Side-chain changes in a nanobody against a DUF86 domain-containing protein

Our target is a bacterial DUF86 domain-containing protein: MPDLEIIEKRIASFIEDLQNLKKYQNVTAEDIKKDKDILWILERGIYLLIQNLLDMLAHIVSADFNEKWDSYSDINEILVKHSMITEEDKMVLNQMAGFRNRLSHEYLSLDTNVLINIINNRLTDFSKFLLIIKNYCNL

Our starting binder is this nanobody: QWQLVESGGGLVQAGGSLRLSCTASGFTFRFYDMGWYRQTAGNEREWVAFISATGGTNYADSVKGRFTISRDNAKNTVYLQMNSLKPEDTAVYYCAAIDLQLVRTSWGQGTPVTVSS

Computed backbone of the complex, before any changes:
Amino acid sequence: MPDLEIIEKRIASFIEDLQNLKKYQNVTAEDIKKDKDILWILERGIYLLIQNLLDMLAHIVSADFNEKWDSYSDINEILVKHSMITEEDKMVLNQMAGFRNRLSHEYLSLDTNVLINIINNRLTDFSKFLLIIKNYCNL
Amino acid sequence: QWQLVESGGGLVQAGGSLRLSCTASGFTFRFYDMGWYRQTAGNEREWVAFISATGGTNYADSVKGRFTISRDNAKNTVYLQMNSLKPEDTAVYYCAAIDLQLVRTSWGQGTPVTVSS
């Protein structure tokens, strides 16, 4: 059984970070050119959302599925095996993990169009996975 | 060896329609988010429409209800159906493939669209 106190605390932080990012919906490349602080907010906010989501899923796998894993890709495979997520969900989570890894590399030349795309078009993915976790935990 | 080739642009009267196509080669098309952007001289590229690898769509407010994005994964092609065209829609239209894992956008060469009044 996952530690629901830990999960509830992480959900609260996730919701706060998601709401903060939603303030930047409709952001444009011109907005970022005029205020580079927006870039830092988006990069950090997306990083924290992805990290928090993946950590909650890893906790569930470790607590309830009793399977060994070495990577988030393994976690996502186990979640499909136990029917918590679909193959399409796995693809999305693997993309998120890849994106987070790129955000943490010091040599990454970041394409701001991808950040803009996430903020404007992909925030609903985070809401979807939050709901999956809440339903699994009966929260 | 990624290639994105747009086609279907041209001159059209206001109120008319055009269908743009973008054919991809050199990558596994079905796994990529795709988008259409447009650009007028002296301005930044403006996002127009988005379609995810799984078929979810979104549109800029200025084109909602008039433009429809779709994809055909068997043909490695994304489409933009543009109806009720306005002179303000005059631009060079670019197809984009969005790689979330590499944090990179790949662009086509663009296809010009002119809407006369």

All structures and binding outcomes here are computed predictions, and none comes from an assay.

We begin with Q101→D in the binder's CDR3 loop, numbering each chain sequentially. What it does, basically, is reduce predicted binding. The glutamine rests against target Q95 and hydrogen-bonds to the backbone of target N94. Aspartate is shorter and cannot donate such a bond, which may matter, although this design has no reliable pose to inspect. The starting sequence remains our reference.

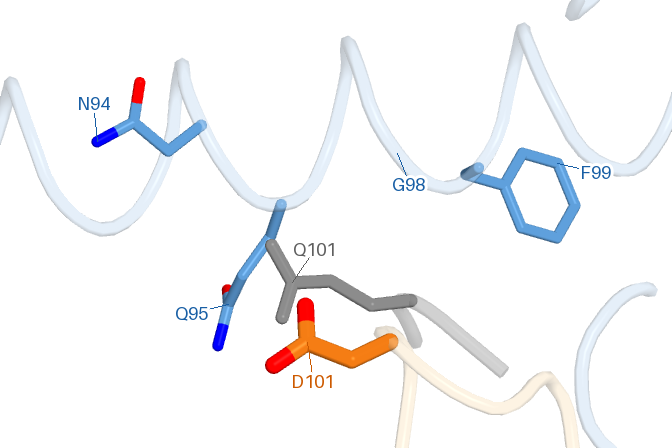
Q101→D near target N94 and Q95, with the old side chain gray, the new one orange and target residues blue. Only one of the repeated predictions is pictured each time, with dashes for its possible hydrogen bonds; a bond that most other predictions lack is treated as absent in the text.

V103→K, also in CDR3, leaves the binder's predicted hold on the target looser than the reference's. The valine nestles among target F99, R102, L110 and V114. The lysine design cannot be placed with confidence, but a long, positive side chain seems ill suited to a greasy patch bordered by arginine. We keep valine.

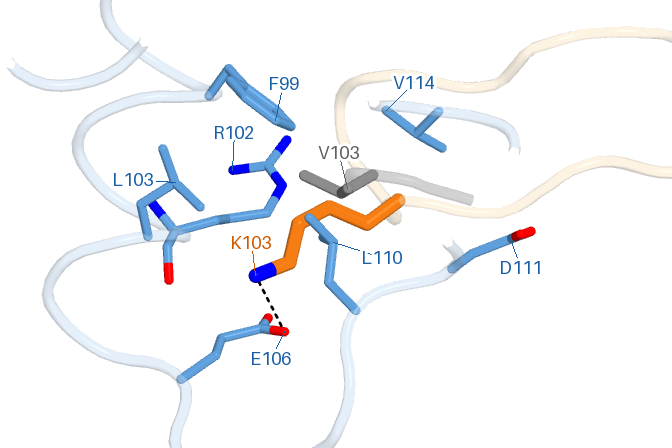
V103→K among target F99, R102, L110 and V114.

When I98→T is modeled in CDR3, the complex is essentially unaffected. Isoleucine touches target V114 and N117, while the smaller threonine keeps only V114. Elsewhere, the binder gains framework contacts and loses backbone hydrogen bonds, changes that may offset each other. The reference stands.

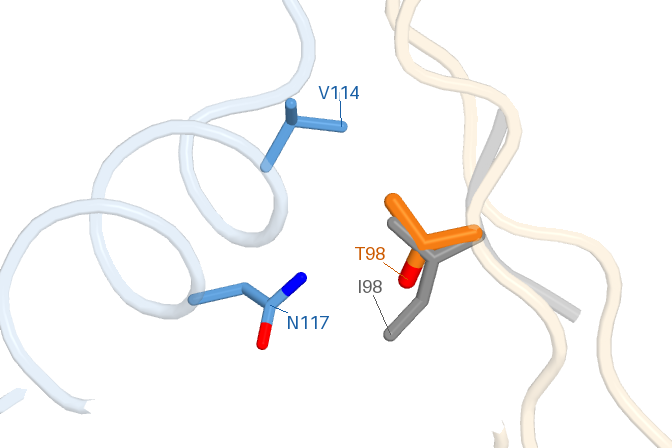
I98→T beside target V114 and N117.

So, the F50→L design, in CDR2, versus the reference: it is predicted to bind tighter. Phenylalanine lies against target N117 and N121, and leucine against N121 alone. Lost contact does not explain a gain, but perhaps the rigid ring fits this polar surface awkwardly. This becomes our reference.

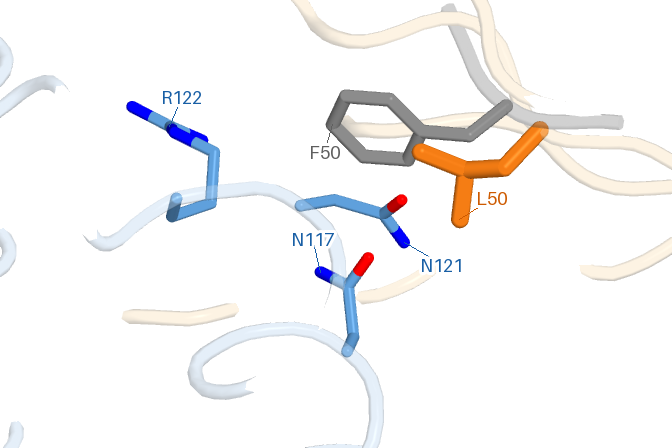
F50→L beside target N117, N121 and R122.

L102→W/V103→L renders the binder far less potent at binding, by prediction. In the reference, the backbone of binder L102 hydrogen-bonds to target R102, and binder V103 occupies the greasy patch. Enlarging both CDR3 residues may crowd the loop, but without a trustworthy pose or separate mutations we cannot assign blame. We keep neither.

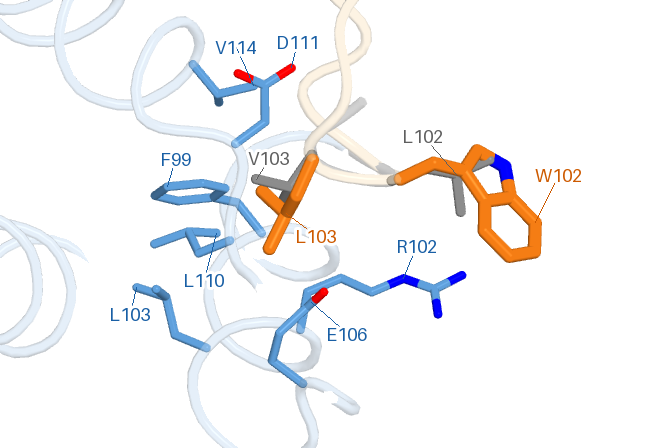
L102→W/V103→L near target F99, R102, L110 and V114.

What L100→I does in CDR3 is boost predicted binding greatly. Leucine touches target Q95 and I118. Isoleucine keeps these and also reaches target F99, V114 and R122, although binder L102 loses its backbone hydrogen bond. The side chains are the same size, so the benefit probably comes from shape: branching nearer the backbone seems to seat the residue more snugly. We carry it forward.

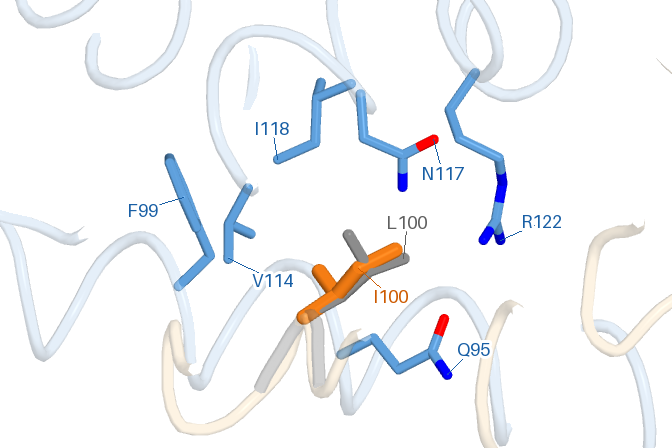
L100→I among target Q95, F99, V114, I118 and R122.

At the same position, I100→Y leaves the computed hold looser than in our new reference. Tyrosine adds a hydrogen bond to target N117 but gives up target F99. Meanwhile, binder D33 loses its own bond to that asparagine, and binder T54 and N58 lose contacts too. The large ring may win its bond by unsettling the rest of the interface. Isoleucine stays.

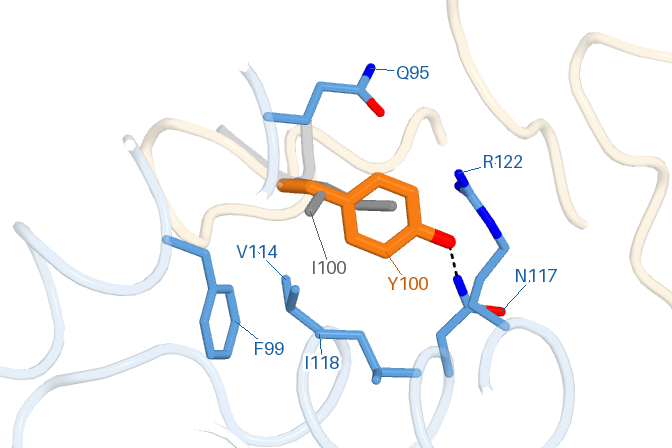
I100→Y among target Q95, F99, N117 and I118.

When I98→F/V103→L is modeled, the complex is strongly destabilized. The original CDR3 residues both lean on target V114, so enlarging them together could overfill the space around it, though no dependable pose emerges. Leucine at binder position 103 has now appeared in two poor designs, but never alone, so it remains only a suspect. We drop the pair.

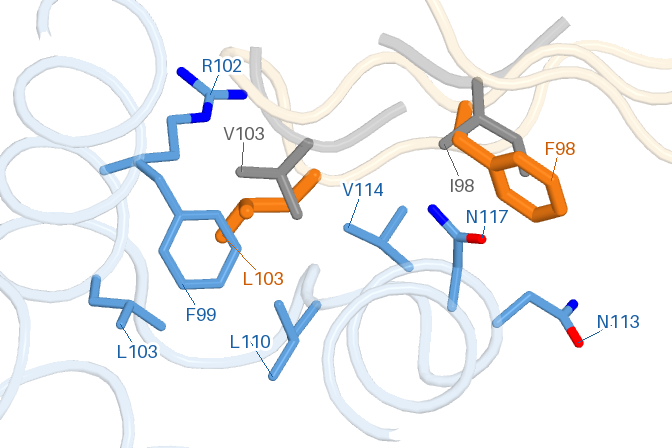
I98→F/V103→L near target F99, L110, V114 and N117.

So, G56→S/L102→R versus the reference: this design is expected to bind tighter. In CDR2, glycine makes no lasting contact, whereas serine hydrogen-bonds to target N121 through both backbone and side chain, and binder N58 gives up its bond there. In CDR3, binder residue 102 only grazes target R102, before and after. The binder's framework also gains contacts with target T28, A29 and K33. Serine offers the more obvious explanation, but nothing isolates it, and both mutations enter the reference.

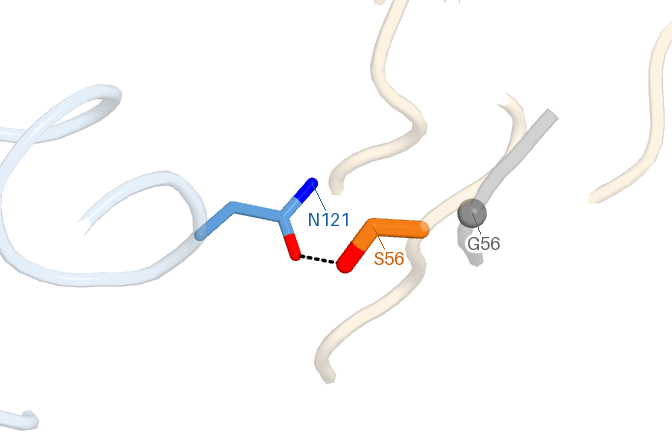
G56→S beside target N121.

A53→V, in CDR2, renders the binder about as potent as before in the prediction. Alanine just brushes target M91, and valine settles against it. However, binder S52 loses touch with target R122, and binder E46 with target T28, perhaps cancelling the benefit. We stay with alanine.

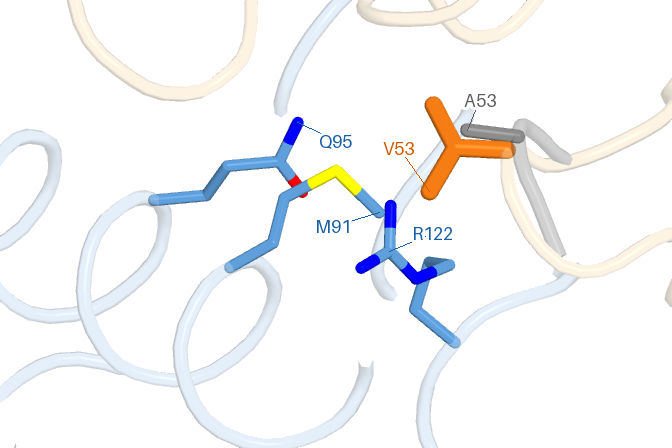
A53→V near target M91, Q95 and R122.

Next door, what T54→L does is leave predicted binding much as it was. Threonine sits against target E88, and the longer leucine extends to target M91 as well. Again binder S52 loses target R122. Extra hydrophobic contact with this methionine seems to buy little overall, and the reference is unchanged.

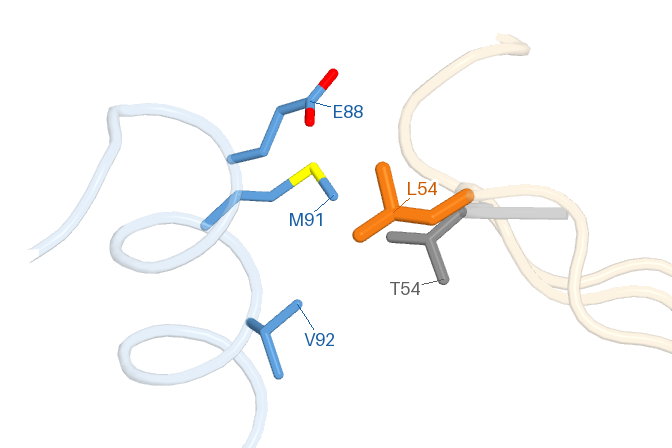
T54→L near target E88, M91 and V92.

T105→K, in CDR3, leaves the modeled hold far looser. Threonine hydrogen-bonds to target D111 through both its backbone and its hydroxyl. You might expect lysine to welcome an aspartate, yet this design finds no convincing placement. The site probably needs a short, precisely positioned donor more than an opposite charge. We keep threonine.

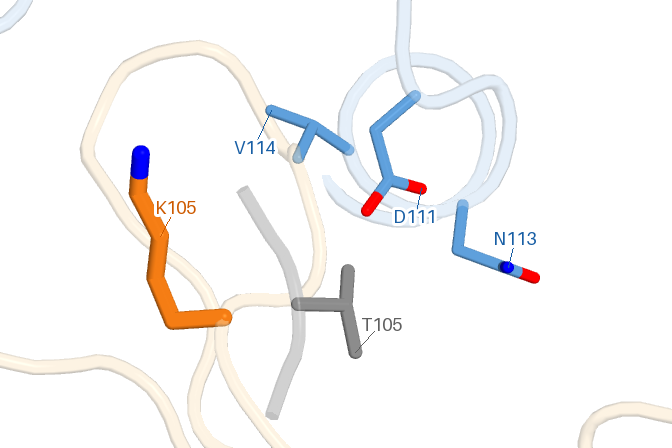
T105→K laid onto the reference's pose, near target D111, N113 and V114.

When L50→F is modeled, restoring the CDR2 ring, the complex is sharply destabilized. Phenylalanine touches target N117 and R122 in addition to N121, and new hydrogen bonds appear elsewhere, but binder E44 and E46 lose packing against target T28, A29 and K33. The ring may shift how the whole binder sits. This agrees with our earlier comparison here, and leucine stays.

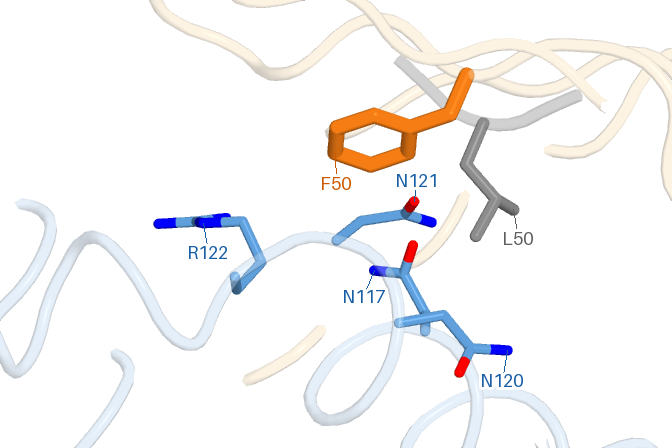
L50→F beside target N117, N120, N121 and R122.

So, V103→E versus the reference: the design is predicted to bind much more weakly. Glutamate retains valine's neighbors and forms a salt bridge with target R102. It also hydrogen-bonds to the backbone of target D111, but sits close to that residue's negative charge. Repulsion, together with the cost of stripping water from a charge in a greasy patch, plausibly outweighs the new bonds. We keep valine.

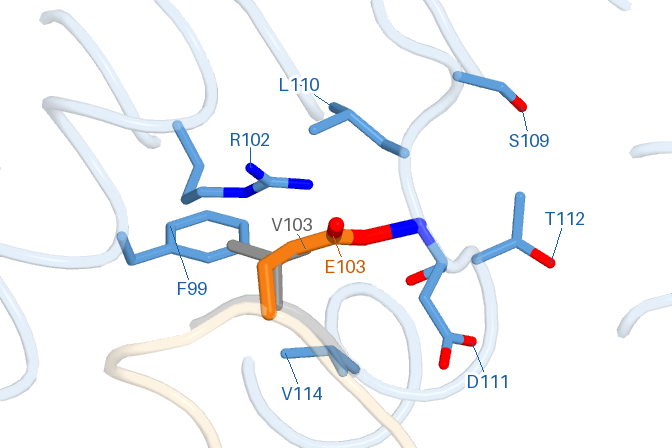
V103→E among target F99, R102, L110, D111 and V114.

D33→Q, in CDR1, renders the binder far less potent in computed binding. Aspartate hydrogen-bonds to target N117 and forms a salt bridge with target R122. Neutral glutamine keeps the hydrogen bond but loses the bridge, and binder F31 and W47 lose contacts as well. The charge pair likely helps position its surroundings, and aspartate stays.

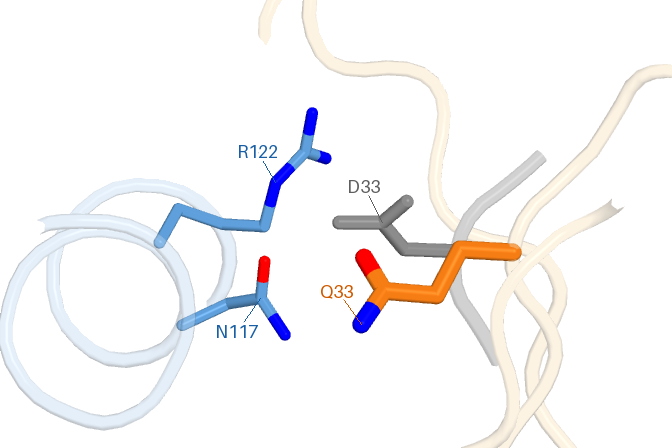
D33→Q beside target N117 and R122.

Our best design therefore carries F50→L/G56→S/L100→I/L102→R. It has a confidently modeled interface and is predicted to bind far better than the start: QWQLVESGGGLVQAGGSLRLSCTASGFTFRFYDMGWYRQTAGNEREWVALISATGSTNYADSVKGRFTISRDNAKNTVYLQMNSLKPEDTAVYYCAAIDIQRVRTSWGQGTPVTVSS

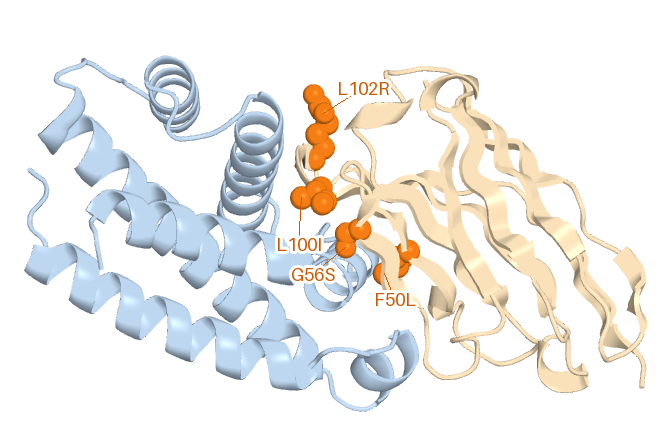
The final complex, with the target pale blue, the binder pale orange and side chains that differ from the start as orange spheres.

What does this target want from a binder? In CDR3, the predictions favor compact, branched hydrophobic residues: isoleucine at 100 against target F99 and I118, and valine at 103 against target F99, L110 and V114. Around them, they favor short polar partners: aspartate at binder position 33 for target R122, and threonine at 105 for target D111. They also prefer leucine to phenylalanine at binder position 50, glutamine to aspartate at 101, and serine at 56 taken together with arginine at 102.

Binder positions 53, 54 and 98 tolerate the modest changes tried, without predicted gain. The predictions argue against either charge at 103, aromatic rings at 50 or 100, lysine at 105, losing the charge at 33, and enlarging 103 together with 98 or 102. On this surface, they reward a good fit more than added contact.